Mutating an antibody Fv against the ATP synthase epsilon chain

This site on the ATP synthase epsilon chain from Phycisphaerales mixes oily and charged chemistry: a tryptophan sits next to an aspartate in a loop, and nearby strands present leucines, a methionine and a lysine. A binder has to cover the nonpolar surface while finding partners for the polar groups it buries. All structures and binding outcomes here are computed, not measured.

Target: MATSFQCTLVTPERQLVDQQVKYASVPAWDGLLGVEPQRAPLMIKLGAGALRLDDESGQSQIYFVSGGFAQMKDNKLSLIADAALPADQIDKAAAQAELNAALEEKAVGEEAIALKKSKVQAARAKLHIAG

Starting Fv: VH: EVQLQQSGAELVKPGASVKLSCTASGFTFTRLGIHWVKQRPEQGLEWIGRIIAYYDDTKYDPKFQGKATITADTSSNTAYLQLSSLTSEDTAVYYCARLSEPGYWGQGTTLTVSS VL: DIVLTQSQKFMSTSVGDRVSVTCKASQNIGGFLAWYQQKPGQSPKALIYSAKYRYSGVPDRFTGSGSGTDFTLTISNVQSEDLAEYFCQQFDSPPVTFGGGTKLEIK

Backbone model:
Amino acid sequence: MATSFQCTLVTPERQLVDQQVKYASVPAWDGLLGVEPQRAPLMIKLGAGALRLDDESGQSQIYFVSGGFAQMKDNKLSLIADAALPADQIDKAAAQAELNAALEEKAVGEEAIALKKSKVQAARAKLHIAG
Amino acid sequence: EVQLQQSGAELVKPGASVKLSCTASGFTFTRLGIHWVKQRPEQGLEWIGRIIAYYDDTKYDPKFQGKATITADTSSNTAYLQLSSLTSEDTAVYYCARLSEPGYWGQGTTLTVSS
Amino acid sequence: DIVLTQSQKFMSTSVGDRVSVTCKASQNIGGFLAWYQQKPGQSPKALIYSAKYRYSGVPDRFTGSGSGTDFTLTISNVQSEDLAEYFCQQFDSPPVTFGGGTKLEIK
């Protein structure tokens, strides 16, 4: 019985993760989803939030991810994110500026309102992670 | 075992407001989205919105903004759907649901808006 | 909004047959589609998630397939208890939307 699974995290610019982990907490659009070894296959629509990876040594690594999707299949978790960065690279002052700017945006119409909400969510997620 | 238990049927007058409830058990209520869906005979299913209590994150279909307010009470594991300024178009069965794994629907609450 | 079209509103079949319910999305939704069964007088029951994976407890005669815009729910060896309405649902982009449904009747 496998006690770990392969996890990859890529963005359009780079690959951030390619490692064995024993648990992943994935920030799905519909909440935080736990992924364990040999989990049943699923597709995950990513929201904005903290991806937590527990490696085989018991250490946790935390990444901000925003957008995209993930797939769990054949004991492999593949995340293809629109944006991602390690938690220790989050600039808290820059994230606060992002939040302030997003909150001040005037959004008219369904599409613009949804975009504003997405920016606010992403900035708040960064601040929560940097916290 | 996941369970979503909804409040009982409502008969209300036009112009009033109503607050429907959905009590969850068998999963981490605060971290997973609770969705609300409207079903009318011959009209099909319409997504109203969802809440993730952990993030205080609520999203709505634009058609229901101003009509619906989704809230949650984490101490009682209960999500709420409040509908305002009721009209006959609001007469429907309302479901709360988990729309991702595990996928469960509550039993539904019938709302009748009648003068 | 993403429109999901189930072109057959009614289908009739016999016990033991194989039937396919189709769902077409107005844009590419990858694999972010689910199938639900609603029997008369009951709430919907989840059948298929991520286009092709069965929820726990769903009989293996229910099979989901497709990606992108064209999706199919196949019921092999149809049973009398499969009398229901079947509808698809997308989770690719908000707002969440549903297909109009296909009512399956058993002769």

H: and L: mark the antibody's heavy and light chains, and residues without a prefix are the target's. Numbering is sequential along each chain. Each design is compared with the template, the best design so far.

1. How does a design with H:Y54->F in CDR-H2 and L:F32->G in CDR-L1 fare against the starting template? Result: It is predicted to fare far worse. In the template, H:Y54 rests against L32, and the L:F32 ring covers M43, I44, K45 and F69. The mutant cannot be placed reliably on the target, so its contacts are unknown. Losing a whole ring seems more disruptive than losing a hydroxyl, but neither change is tested alone.

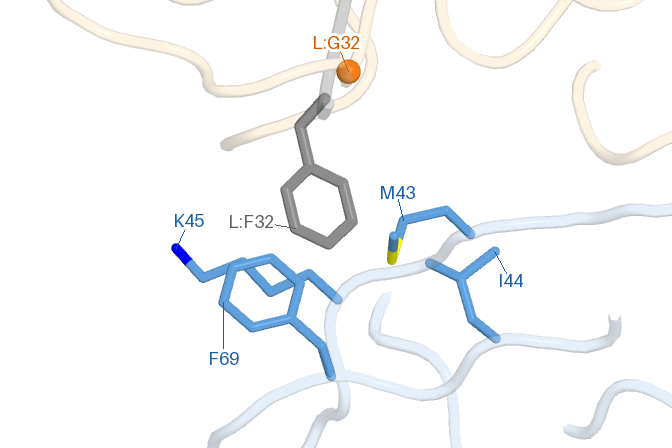
L:F32->G beside M43, I44, K45 and F69, with the old side chain in gray, the new residue in orange and target residues in blue. The close-ups each come from a single predicted structure, whose polar contacts are dashed; the text goes by what most predictions agree on, which may be fewer bonds.

2. Would H:R50->F and H:K59->T, both in CDR-H2, be a gain or a loss for binding? Result: A predicted gain, and this becomes the template. H:R50 and H:K59 both lie against W29, and the arginine hydrogen-bonds to its backbone. Afterwards H:F50 meets W29 and D30, while H:T59 only grazes K117 and Q121. H:H35 gains contact with W29, and H:Y54 and H:Y55 leave L32. Shedding positive charge near K117 may help, though the credit belongs to the pair.

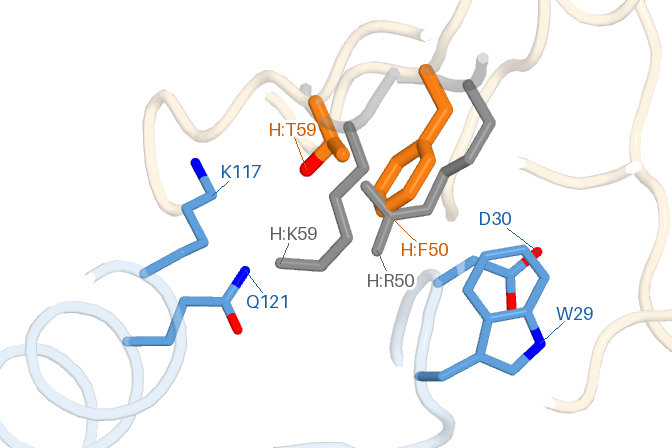
H:R50->F and H:K59->T with W29, D30, K117 and Q121.

3. Do H:R31->D in CDR-H1 and L:P94->Y in CDR-L3 improve recognition of the target? Result: Yes, predicted recognition improves, and both mutations join the template. H:D31 keeps the arginine's side-chain contact and backbone hydrogen bond with L32, despite the reversed charge. L:P94 has no lasting contact in the outgoing template, whereas L:Y94 reaches W29. This aromatic pairing is a plausible source of the gain, even though H:F50 loses W29. Elsewhere, L:Y53 takes up contact with M43 as L:F32 gives it up.

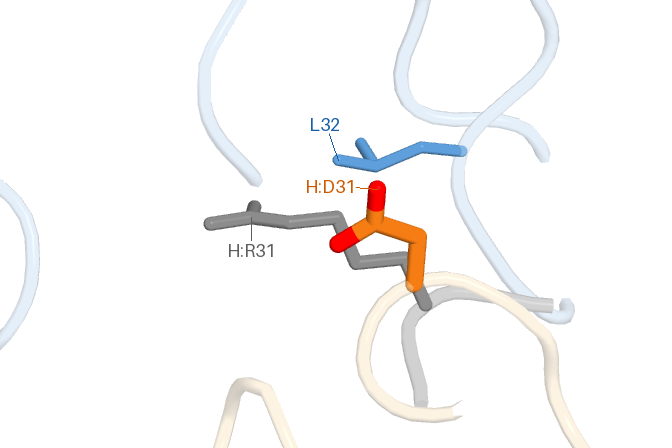
H:R31->D next to L32.

4. What is the binding verdict on H:D57->N in CDR-H2 with H:S100->Y in CDR-H3? Result: Unfavorable, with weaker predicted binding, so the template stays. H:D57 hydrogen-bonds to Q121, but the neutral asparagine merely skims Q121 and R124. H:S100 hydrogen-bonds to D30; the much larger tyrosine instead lies against A28, L33 and I44 and bonds to the backbone of M43 and I44. The new contacts apparently fail to repay the lost bonds or the cost of fitting a ring here.

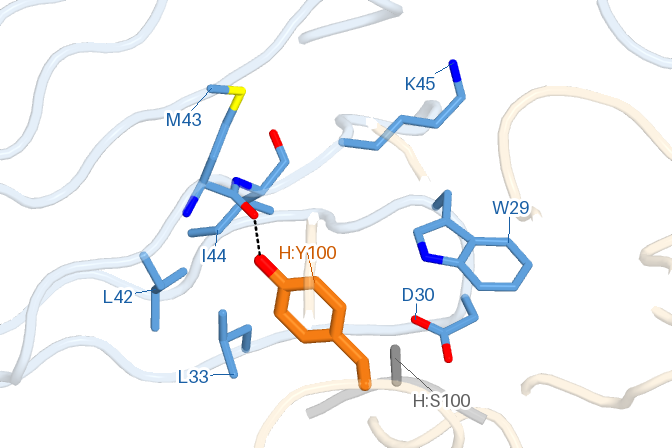
H:S100->Y among W29, D30, L33 and the stretch from L42 to K45.

5. With L:D92->I and L:V96->W, both in CDR-L3, is binding tightened or loosened? Result: Greatly loosened, by the look of the prediction, and both are dropped. L:D92 holds K45 by a salt bridge and a backbone hydrogen bond. Isoleucine has no charge to offer and hardly reaches the lysine. L:W96 touches W29 as the valine does, but L:Y94 loses that contact, perhaps through crowding. Either change could be costly.

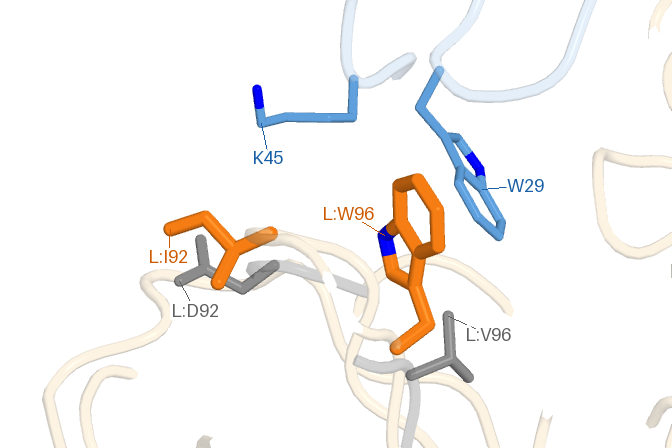
L:D92->I and L:V96->W with W29 and K45.

6. How does H:R98->I in CDR-H3, together with L:Y49->D in the framework, compare with the template? Result: It is predicted to fare about equally, and the template is kept. The salt bridge from H:R98 to D30 disappears, with the isoleucine making no steady contact. L:Y49 lies against L42, while the shorter aspartate only brushes M43. The contacts do not explain why these losses cost so little; unless the mutations offset each other, neither interaction is essential here.

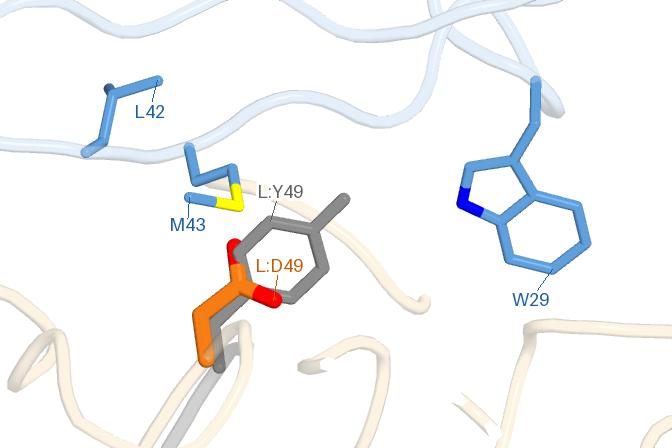
L:Y49->D near W29, L42 and M43.

7. Would H:R98->K in CDR-H3 and L:F91->L in CDR-L3 be a gain or a loss? Result: A large predicted loss, so neither is kept. H:K98 retains the charge but not the salt bridge to D30. L:F91 touches both W29 and K45 and hydrogen-bonds to K45 through its backbone, whereas leucine keeps only W29. L:F32 picks up M43 and I44, and L:Y53 loses M43. Since design 6 tolerates losing the same salt bridge, suspicion falls on the missing ring at L:91.

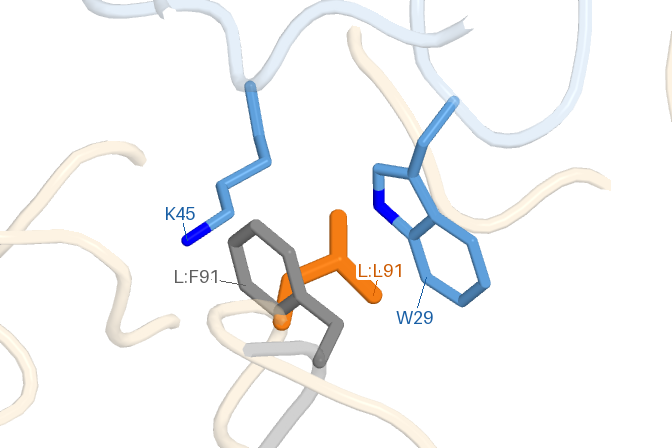
L:F91->L with W29 and K45.

8. Do H:F50->R in CDR-H2 and L:Y55->Q in CDR-L2 improve recognition? Result: Yes, predicted recognition improves, and this is the new template. The restored arginine gives up the phenylalanine's contact with D30 and only grazes W29 and Q121. L:55 makes no consistent contact as either residue. In CDR-H3, H:E101 gains a backbone hydrogen bond to R39, while H:S100 loses its bond to D30. The contacts offer no clear explanation, although the reversal suggests that design 2 may owe more to H:T59 than to H:F50.

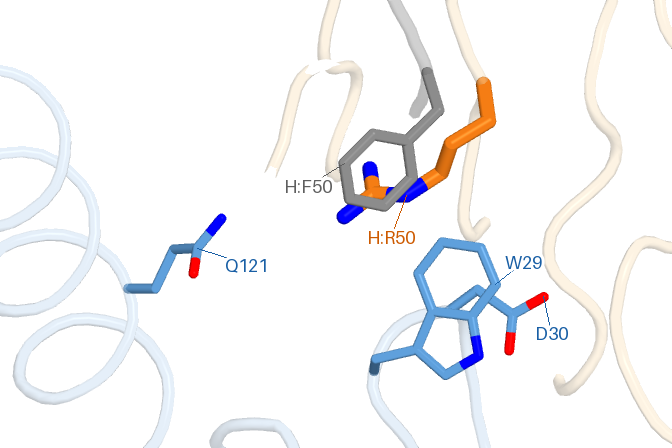
H:F50->R with W29, D30 and Q121.

9. What is the verdict on H:R50->I in CDR-H2 with L:F91->W in CDR-L3? Result: Strongly unfavorable, with much weaker predicted binding; the template stands. H:I50 trades the arginine's glancing contacts for a nonpolar side chain against D30. L:W91 keeps W29 but loses K45, as leucine does. The hydrogen bond from H:H35 to D30 also goes, as do the contacts of H:L99 with W29 and L:Y53 with M43. A bulkier ring may disturb the fit around W29, though the isoleucine could share the blame.

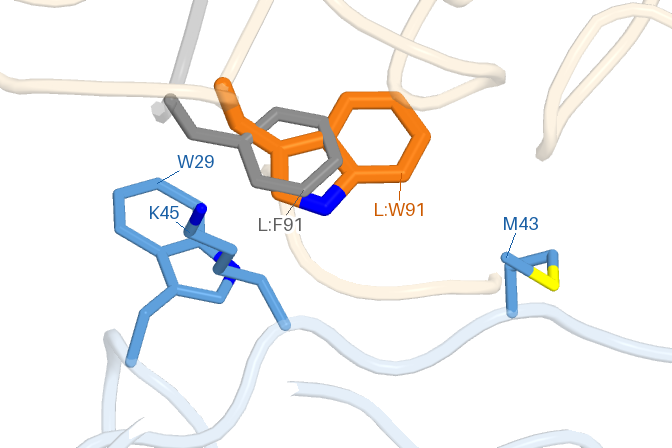
L:F91->W with W29, M43 and K45.

10. With H:D31->G in CDR-H1 and L:Y49->R in the framework, is binding tightened or loosened? Result: Loosened, according to the prediction, and the template is unchanged. Glycine preserves the backbone hydrogen bond to L32 but has no side chain to lay against it. In this template L:Y49 both touches L42 and hydrogen-bonds to W29, and arginine does neither. Design 6 tolerates aspartate at L:49, so the cost may come from the newer bond to W29, the added positive charge or the glycine.

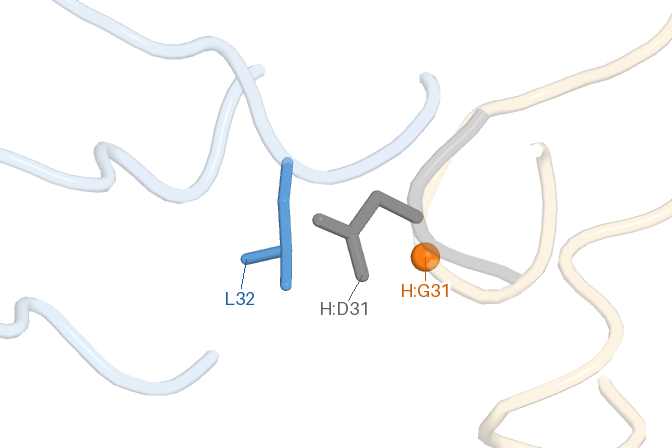
H:D31->G next to L32.

11. How does a design with L:F91->K and L:V96->I, both in CDR-L3, fare? Result: It is predicted to fare far worse and is set aside. Both positions still touch W29, but L:K91 loses the phenylalanine's contact with K45, whose positive charge may repel it. Losses extend to the heavy chain: H:L99 leaves W29, H:Y55 leaves H128, and the salt bridge from H:E101 to R39 breaks. Leucine, tryptophan and lysine at L:91 all lose K45, which suggests that phenylalanine's shape matters, though each comes with a second mutation.

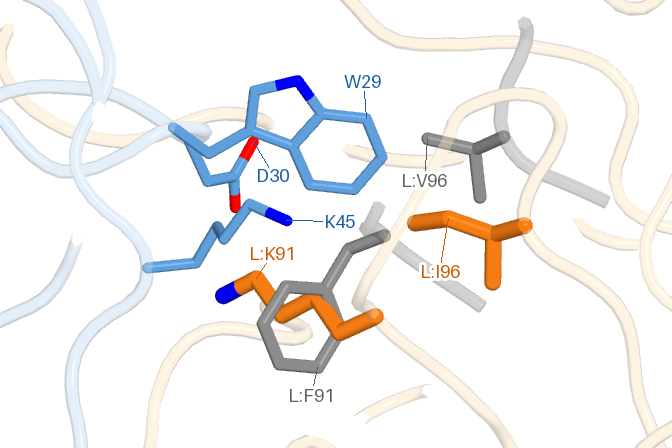
L:F91->K and L:V96->I with W29, D30 and K45.

12. Would H:T59->N in CDR-H2 and L:F32->L in CDR-L1 be a gain or a loss? Result: A predicted loss, so the template remains. H:59 stays peripheral, brushing K117 instead of Q121. L:L32 keeps the phenylalanine's contact with K45 and adds M43, which L:Y53 then loses. A flat ring may cover the lysine's hydrocarbon stem better than a branched chain, but the contacts alone do not settle the cause.

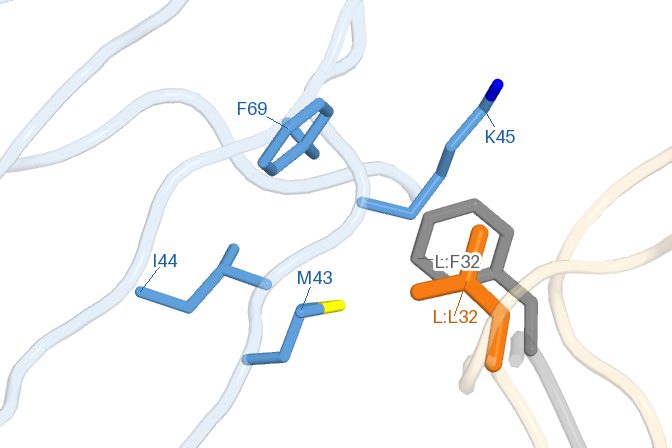
L:F32->L beside M43, I44, K45 and F69.

13. Do H:P102->L in CDR-H3 and L:Y94->N in CDR-L3 improve recognition? Result: No, predicted recognition worsens, and neither is carried forward. H:102 just grazes R39 either way, although H:E101 loses its backbone bond to that arginine. L:Y94 lies against W29 and hydrogen-bonds to its backbone, while the shorter asparagine does neither. New hydrogen bonds, including one from H:R50 to that backbone, apparently do not compensate. Together with design 3, this points to the value of tyrosine at L:94.

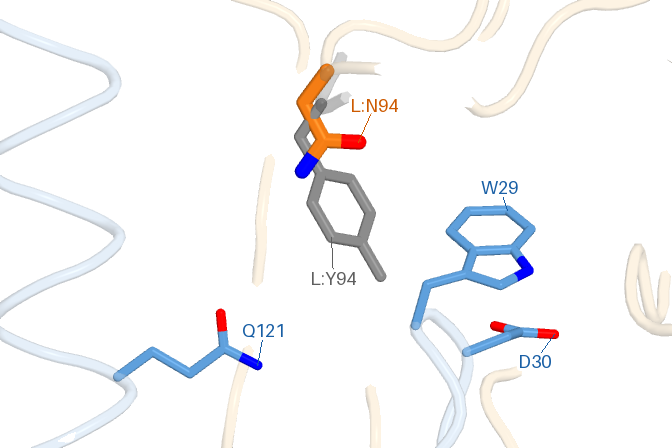
L:Y94->N with W29, D30 and Q121.

14. What is the verdict on H:G33->E in CDR-H1 with L:F32->L in CDR-L1? Result: Strongly unfavorable, with far weaker predicted binding, and both are rejected. In the template, H:G33 makes a backbone-to-backbone hydrogen bond with D30, and L:F32 rests on K45. No trustworthy arrangement emerges for the mutant. Design 12 carries the same leucine with a milder penalty, so the glutamate is the likelier cause: it would add bulk and negative charge right beside D30.

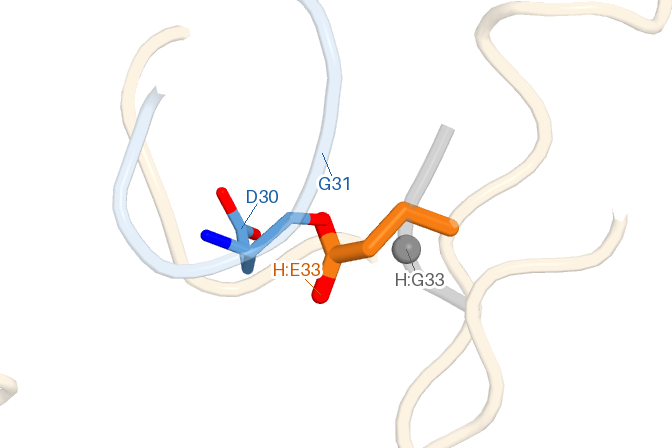
H:G33->E near D30 and G31, with the variant laid onto the template's pose.

The best is design 8, which has a confidently modelled interface and is predicted to bind far better than the start. It carries H:R31->D, H:K59->T, L:Y55->Q and L:P94->Y, with H:50 back at arginine.

Final Fv: VH: EVQLQQSGAELVKPGASVKLSCTASGFTFTDLGIHWVKQRPEQGLEWIGRIIAYYDDTTYDPKFQGKATITADTSSNTAYLQLSSLTSEDTAVYYCARLSEPGYWGQGTTLTVSS VL: DIVLTQSQKFMSTSVGDRVSVTCKASQNIGGFLAWYQQKPGQSPKALIYSAKYRQSGVPDRFTGSGSGTDFTLTISNVQSEDLAEYFCQQFDSYPVTFGGGTKLEIK

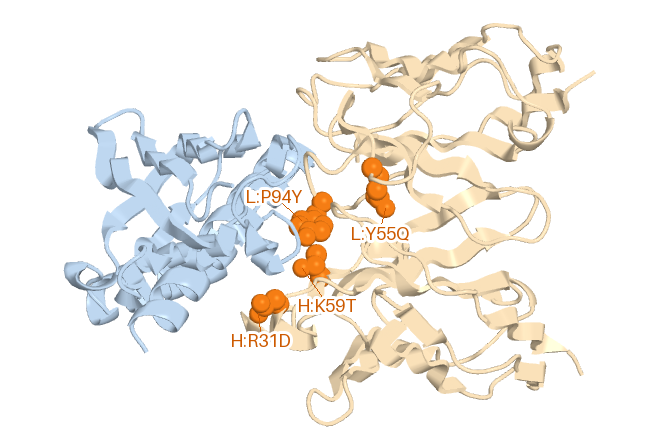
The final complex, with the target in pale blue, the binder in pale orange and side chains that differ from the start as orange spheres.

For this target, the predictions favor enclosing W29 with aromatic and aliphatic side chains: L:F91, L:Y94, L:V96, H:L99 and H:H35. Its neighbor D30 is best met by a hydrogen bond from H:H35 and by the backbone of a glycine at H:33, while the H:R98 salt bridge appears dispensable. K45 suits an acid at L:92 and phenylalanines at L:32 and L:91. Around this core, H:D31 meets L32, H:E101 pairs with R39, H:Y54 and H:Y55 reach H128, and L:Y49, L:S50 and L:Y53 cover P41 to M43.

The predictions weigh against an acid at H:33, added bulk at H:100 or L:96, replacing the rings at L:32, L:91 and L:94, and removing the charge at L:92. Because every design changes a pair of residues, these single-position preferences remain inferences.